Mutational analysis of a nanobody designed against a Ciona Ubl protease family protein

The target was a ubiquitin-like protease family profile domain-containing protein from Ciona.

Target sequence: MKMDEIVLSYHDSLLRKSDLSLLEAGNWLNDKLIGFMFEYYQNEIFAENAEKVSFLDPDFVQLIKLLPDTDIEGLISPLNLGTKRLIFLPINNNPDPEAGGSHWSLLVLDQDLNIFEHYDSYGDTNYLVAVEVASKFSSILKSQVKKVPTPQQCNGSDCGVYVIKIALLIGQSKLRSSPWKPDQLTYDIISRERENMKELILSKAGSS

Starting nanobody, numbered sequentially along the chain: EVQLVESGGGLVQAGGSLRLSCVASGITKPSPREAWYRQPPGNERDWVATIRRDNPFYADSVKGRFTVSRDNAKNTLYLQMNSLEPEDTATYYCWDRRYDIWGQGTLVTVSS

This is the structural model for those sequences.
């Protein structure tokens, strides 16, 4: 059997050469790359805030989106999400359980403000999907979903990079009092983020 | 090298039962999620059941009839299929989230 070479094994995440290649400009990021970056944020960048924050895997959010409400308790209860100040939920517009839609956006559950915030770098493309996902968390927070003015992507392929970078900036702002700066989401910064992710992955591959 | 191998498929009459197995080899860490999918003849692959950290979840079409479970000691994922209907006819595949790999599939044919 042929198998695409594994580049990195990191906790629950496993990245192959084909995953890494999606960091090249013009490519969509997949759920594996977003999932890895969120796991990295959870375990390293915000490790000292682990009791206050959860960065959810895109695969898990997709499952939440598609399951009936009667099944949600079994998913949420073991994670103790009700005690988290912030919960980050990557949103994909794919109607099926698998990841594979055309657009990524970010939903943030903020219990300090008692609000859901939705960040979409391509208009309001995922707003209704975000509302659907938010409704699944009504046992934790029942509130409307606020559309947050978000810098708009200038191509069809950067939405996943926006999700990753916005999640970092919100975490820094809300957990470390480092205010979010709109100029951090310029095209040049988003393009550099792809290189930063590639460097991070390759650096960790050397230590695994 | 990680591989998934399904088995247990075959021909069964409506109302019958089958148990599918998916043996994983080369596993170094448990996967956070494993699933069964099926592909009916001439159709796209449909989700059937998922096990995530020992919690099972099911598509509406199979809920109450199918049971997914895992034997961690044998690295084997199971799908117990009861009250089979002709609409359950498909090639059944297992999938592993961590390795993002599929098995080659096992054919289930339910005759009326």

All structures and effects on binding described here were computed rather than measured.

1. The first trial introduced R33H, R53T and Y99F into the starting nanobody, the initial parent. Arg33 (CDR1) and Arg53 (CDR2) had formed salt bridges with target Asp59 and Asp12, respectively, while Tyr99 (CDR3) lay against target Leu14. With these mutations, predicted binding appeared unaffected, and the parent was kept. In a shifted pose, His33 hydrogen-bonded to Asp59, Thr53 made little contact, and Phe99 retained the tyrosine's contacts. Binder Lys29 now paired with Asp12, perhaps compensating for Arg53.

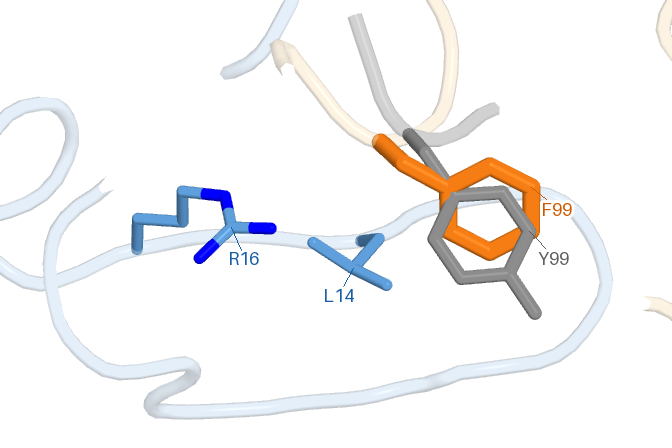
Y99F beside target Leu14 and Arg16, with the old side chain in gray, the new one in orange and target residues in blue. Throughout, dashed lines are the polar contacts of just the one model drawn; some don't hold up in repeat predictions, and the text doesn't count them.

2. The next mutations were F57I and I101R. Phe57 (CDR2) had rested on target Leu67 and Leu75, and Ile101 (CDR3) had grazed target Arg16. Predicted binding held steady, and neither mutation was retained. Ile57 reached only Leu75, while Arg101 formed a salt bridge with target Asp4 but lay near the positively charged Arg16. The gains and losses may have cancelled.

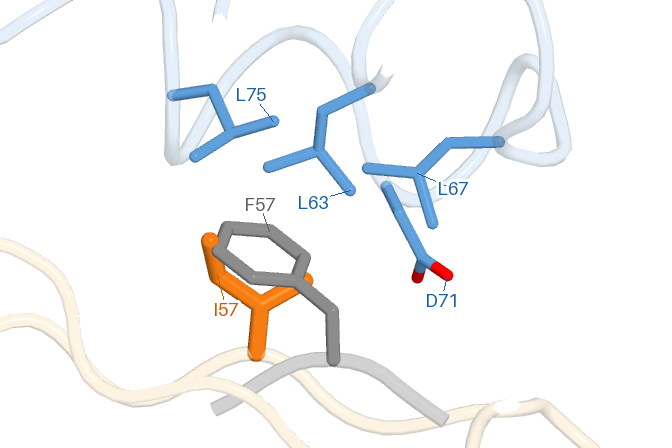
F57I with target Leu63, Leu67, Asp71 and Leu75.

3. N55S and Y58K altered CDR2, where Asn55 had brushed target Gly74 and Pro78 and Tyr58 had no steady partner. The variant was predicted to bind far more tightly and became the parent. Neither new side chain made steady contact, so the gain had no direct explanation. Elsewhere, binder Trp47 gained packing on target Leu66, and Phe57 on Gly74, while binder Arg97 lost both its salt bridge to Asp59 and its unfavorable proximity to target Lys32.

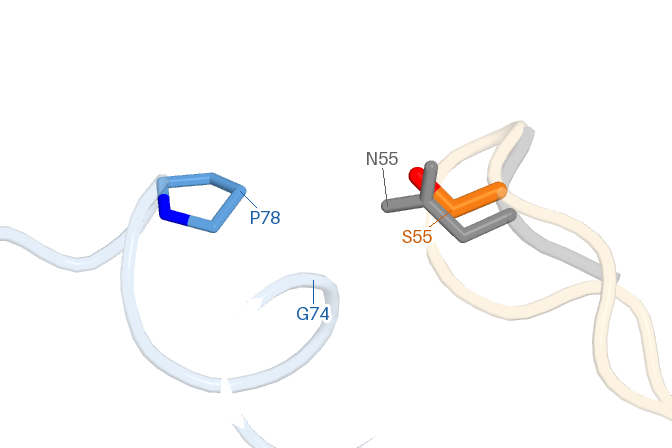
N55S with target Gly74 and Pro78.

4. F57Y was combined with R97G and R98I in CDR3. Phe57 had covered target Leu67, Gly74 and Leu75, and Arg97 had formed salt bridges with target Asp31 and Asp57. Arg98 had lain on target Leu14, hydrogen-bonding to Ser9 and the backbone of His11 and Asp12. The modelled outcome was a severely destabilized complex, and the parent stood. No reliable pose emerged. Glycine and isoleucine cannot supply arginine's charge or side-chain hydrogen bonds, a plausible cause, although no mutation was tested alone.

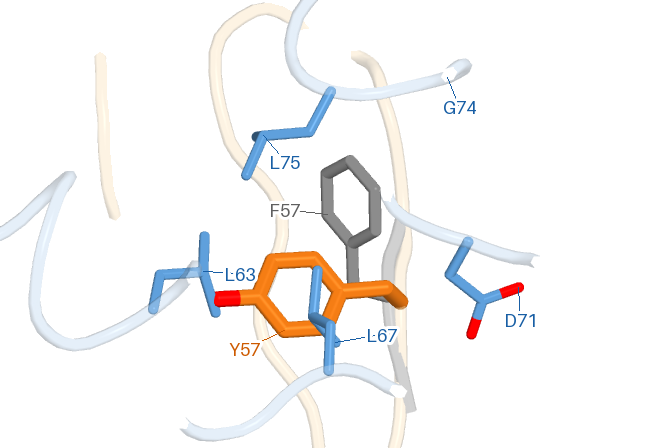
F57Y, laid onto the parent's pose, with target Leu63, Leu67, Asp71, Gly74 and Leu75.

5. This trial made R33D, Y99L and I101V. Arg33 had paired with target Asp59, Tyr99 had contacted target Leu14 and, through its backbone, Arg16, and Ile101 had only skimmed Arg16. Recognition of the target was predicted to deteriorate sharply, and the variant was discarded. It could not be placed with confidence. An aspartate facing Asp59 would replace attraction with repulsion, though losing the aromatic ring at binder position 99 may also have mattered.

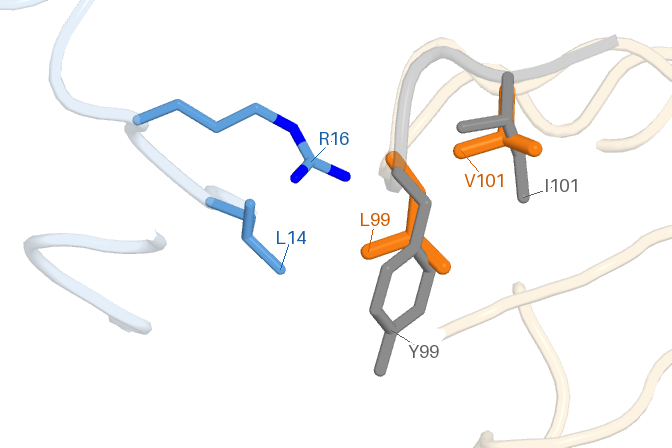
Y99L and I101V, laid onto the parent's pose, with target Leu14 and Arg16.

6. F57L and D100G replaced the ring lying on target Leu67, Gly74 and Leu75 and the CDR3 aspartate paired with target Lys32. Grafting them onto the parent loosened its predicted grip, and they were dropped. Leu57 kept only Leu75, Gly100 had no steady contact, and binder Arg97 again approached the like-charged Lys32. Since isoleucine had been tolerated at position 57 in trial 2, the loss of any side chain against Lys32 was the likelier cost.

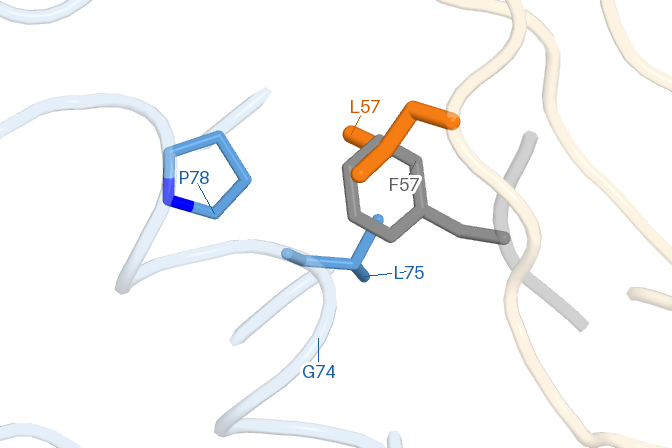
F57L, with the old binder laid onto the new pose, near target Gly74, Leu75 and Pro78.

7. R53I, F57W and I101V were introduced together. Arg53 had paired with target Asp12, Phe57 had rested on target Leu67, Gly74 and Leu75, and Ile101 had lain at the edge of Arg16. In their presence, predicted binding was greatly diminished, and the parent remained. The variant had no dependable pose. Arg53 had been replaceable in trial 1, so crowding by tryptophan was one possibility, but I101V was also shared with trial 5 and could not be excluded.

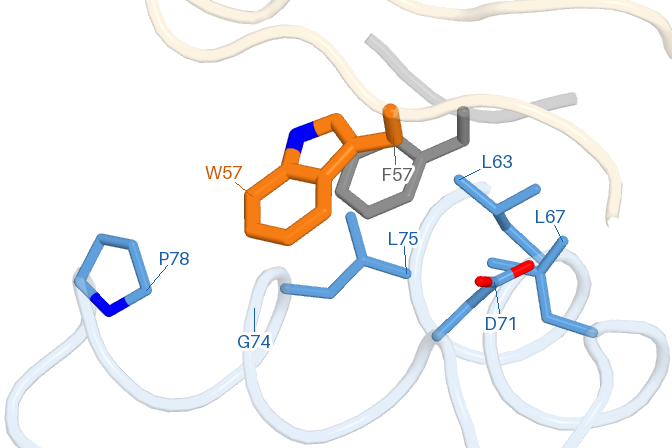
F57W with target Leu63, Leu67, Asp71, Gly74, Leu75 and Pro78.

8. R33G, R97L and R98H replaced the arginines that engaged, respectively, target Asp59, the Asp31 and Asp57 pair, and the stretch from Ser9 to Leu14. Computed binding worsened drastically, and none was carried forward. No credible arrangement of the complex was obtained. Removing so much positive charge opposite an acidic surface probably left too little to orient the nanobody.

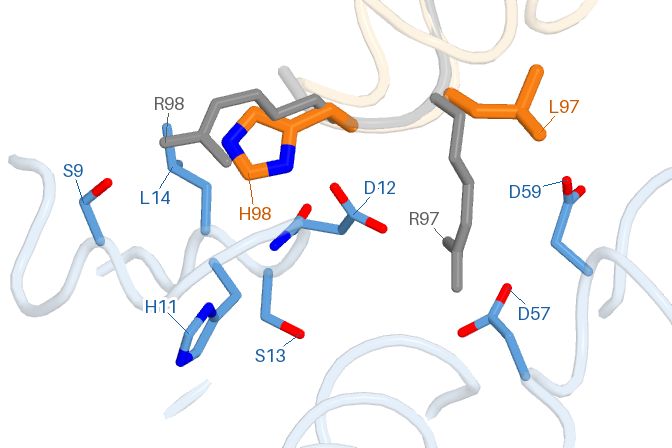
R98H and R97L, laid onto the parent's pose, with target Ser9, His11 to Leu14, Asp57 and Asp59.

9. R97H, R98N and Y99F altered consecutive CDR3 residues, which had contacted target Asp31, Asp57 and Asp59, the Ser9 to Leu14 stretch, and Leu14 and Arg16, respectively. The variant was predicted to bind more loosely than the parent and was set aside. In a shifted pose, His97 lacked the salt bridges, Asn98 lost the hydrogen bonds to Ser9 and His11, and Phe99 added packing on target Ile6. The shorter polar residues apparently reproduced only part of what the arginines had provided.

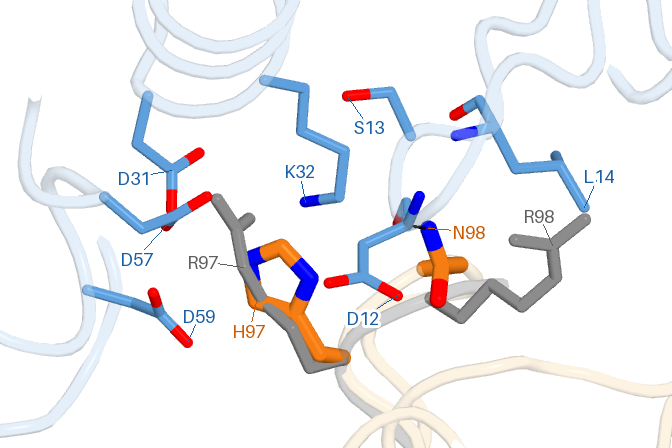
R98N and R97H with target Asp12 to Leu14, Asp31, Lys32, Asp57 and Asp59.

10. R98Q and Y99W changed the neighboring residues that lay on target Leu14, Arg98 also hydrogen-bonding to Ser9, His11 and Asp12. The predicted outcome was a much less stable complex, leaving the parent in place. No pose could be assigned with confidence, although Arg97 was intact. Glutamine may have failed to reproduce arginine's hydrogen bonds, or tryptophan may have been too bulky beside Leu14.

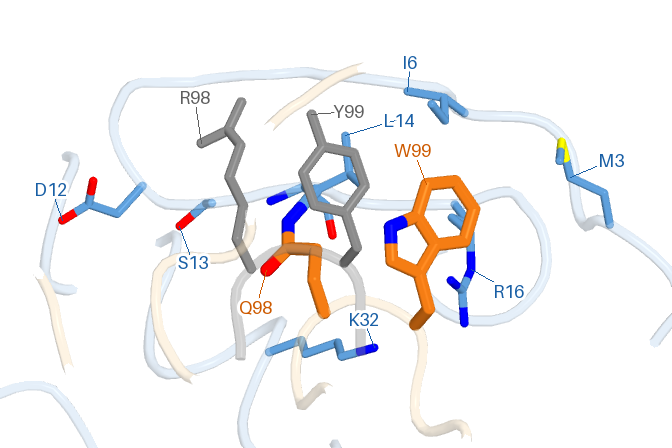
R98Q and Y99W with target Met3, Ile6, Asp12 to Leu14, Arg16 and Lys32.

11. R52Y, F57Y and K58Y placed tyrosines across CDR2. Arg52 had leaned on target Phe60 and Leu63, Phe57 on Leu67, Gly74 and Leu75, and Lys58 had no steady contact. Recognition was predicted to improve, and this variant became the parent. Tyr52 extended the packing to Leu75, Tyr57 contacted Leu67, Asp71 and Leu75, and the restored Tyr58 made only glancing contact. An aromatic ring at position 52 plausibly suited this hydrophobic patch better than a charged group. The result also suggested that F57Y had not driven the loss in trial 4.

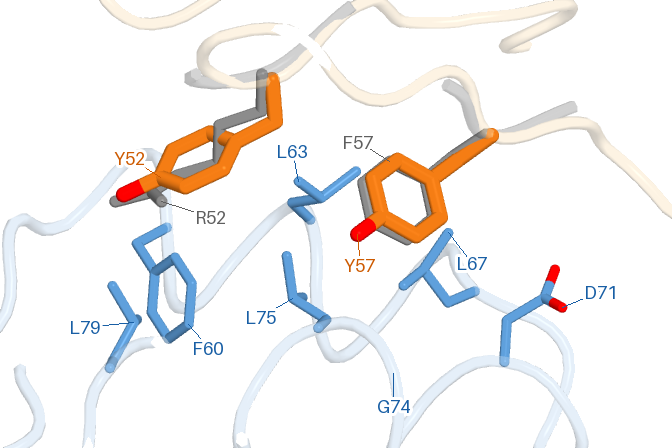
F57Y and R52Y with target Phe60, Leu63, Leu67, Asp71, Gly74, Leu75 and Leu79.

12. P32Y and Y57G replaced a CDR1 proline resting on target Asp12 and the tyrosine contacting target Leu67, Asp71 and Leu75. Together they strengthened the predicted grip and were carried forward. The pose shifted, with Tyr32 adding a backbone hydrogen bond to Asp12 and Gly57 making almost no contact. Binder Arg33 gained a salt bridge to target Asp57 and packing on Phe60, and Trp47 reached Asp71, although Tyr52 lost some packing and Arg53 left Asp12. Replacing proline frees a backbone amide and removing a ring makes room, so either mutation may have allowed the new fit.

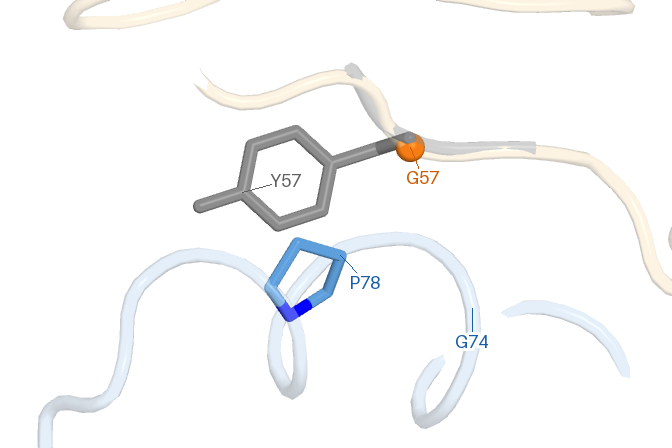
Y57G, with the old binder laid onto the new pose, near target Gly74 and Pro78.

13. S55Q and D100V followed. In this parent, Ser55 had touched target Pro78 and hydrogen-bonded to its backbone, while Asp100 had paired with target Lys32. With these mutations, predicted binding appeared enhanced, and the variant became the parent. Gln55 packed on Pro78 and Leu79, Val100 lay against Lys32, and binder Arg98 gained a hydrogen bond to the backbone of target Ser13. The salt bridge was therefore dispensable here, perhaps because valine, unlike the glycine of trial 6, could still pack against the lysine.

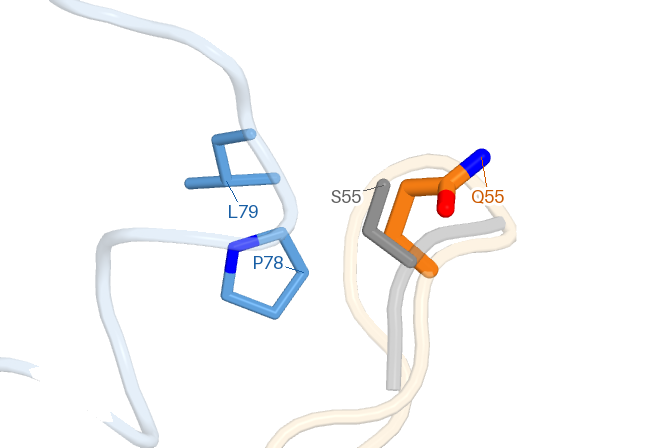
S55Q with target Pro78 and Leu79.

14. G57A, R97V and Y99F were then combined. Gly57 had lain just within reach of target Gly74 and Pro78, Arg97 had paired with target Asp31 and Asp57, and Tyr99 had rested on Leu14. Predicted binding worsened markedly, and the parent was retained. The variant yielded no trustworthy pose. Because Y99F had been tolerated in trial 1, losing Arg97 was the likeliest cause, although alanine might also have crowded the shifted interface.

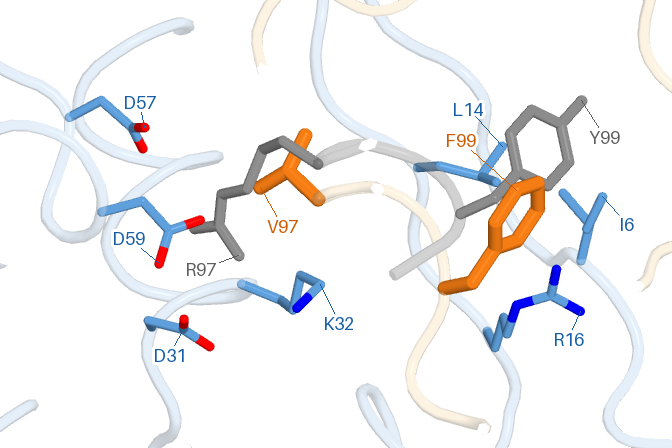
R97V and Y99F with target Ile6, Leu14, Arg16, Asp31, Lys32, Asp57 and Asp59.

15. A59V (CDR2) and W95F (CDR3) altered residues that only grazed target Asp71 and Asp59, respectively. The variant was predicted to bind far more weakly and was not adopted. Val59 packed on Asp71 and Phe95 had no steady contact, while binder Trp47 lost Asp71 and Arg97 lost its salt bridge to target Asp57. The effect may have been indirect, with these residues helping to position the side chains that engaged the target.

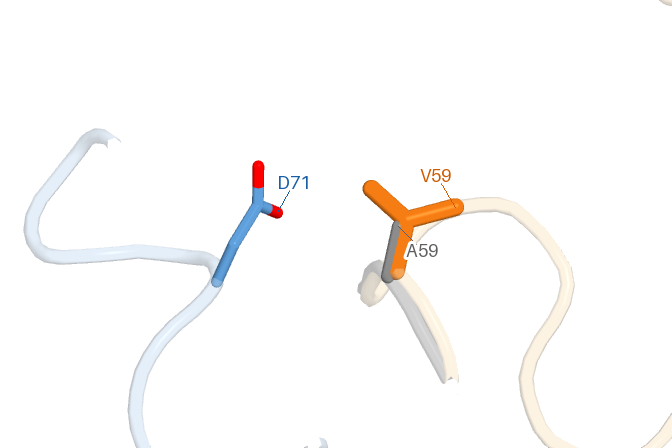
A59V with target Asp71.

The best design overall was that of trial 13. It differed from the start by P32Y, R52Y, N55Q, F57G and D100V, and was predicted to bind far better, with a confidently modelled interface.

Final sequence: EVQLVESGGGLVQAGGSLRLSCVASGITKPSYREAWYRQPPGNERDWVATIYRDQPGYADSVKGRFTVSRDNAKNTLYLQMNSLEPEDTATYYCWDRRYVIWGQGTLVTVSS

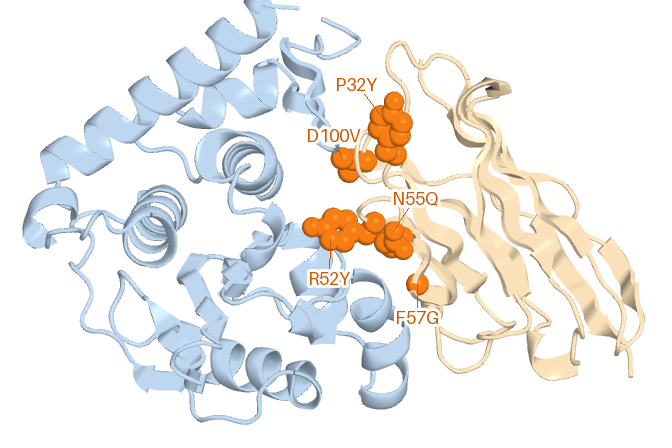
The final complex, with the target in pale blue, the binder in pale orange and side chains that differ from the start as orange spheres.

The predictions favored a binder that met the target's acidic patch with long, positively charged side chains: Arg97 against Asp31 and Asp57, and Arg33 against Asp57 and Asp59. They also favored Arg98, hydrogen-bonding along the target from Ser9 to Ser13, beside a tyrosine or phenylalanine at position 99 on Leu14. The target's hydrophobic, largely helical surface suited aromatic residues, with binder Trp47 on Leu63, Leu67 and Leu75, and Tyr52 on Phe60 and Leu79. Binder Gln55 on Pro78 and Leu79, Val100 on Lys32, and Tyr32 with Gly57 completed the preferred set, although mutations were always made in groups and none earned credit alone. The predictions argued most consistently against replacing Arg97 or Arg98, and more tentatively against aspartate or glycine at binder position 33, tryptophan at 57 or 99, glycine at 100, and changing Ala59 and Trp95 together.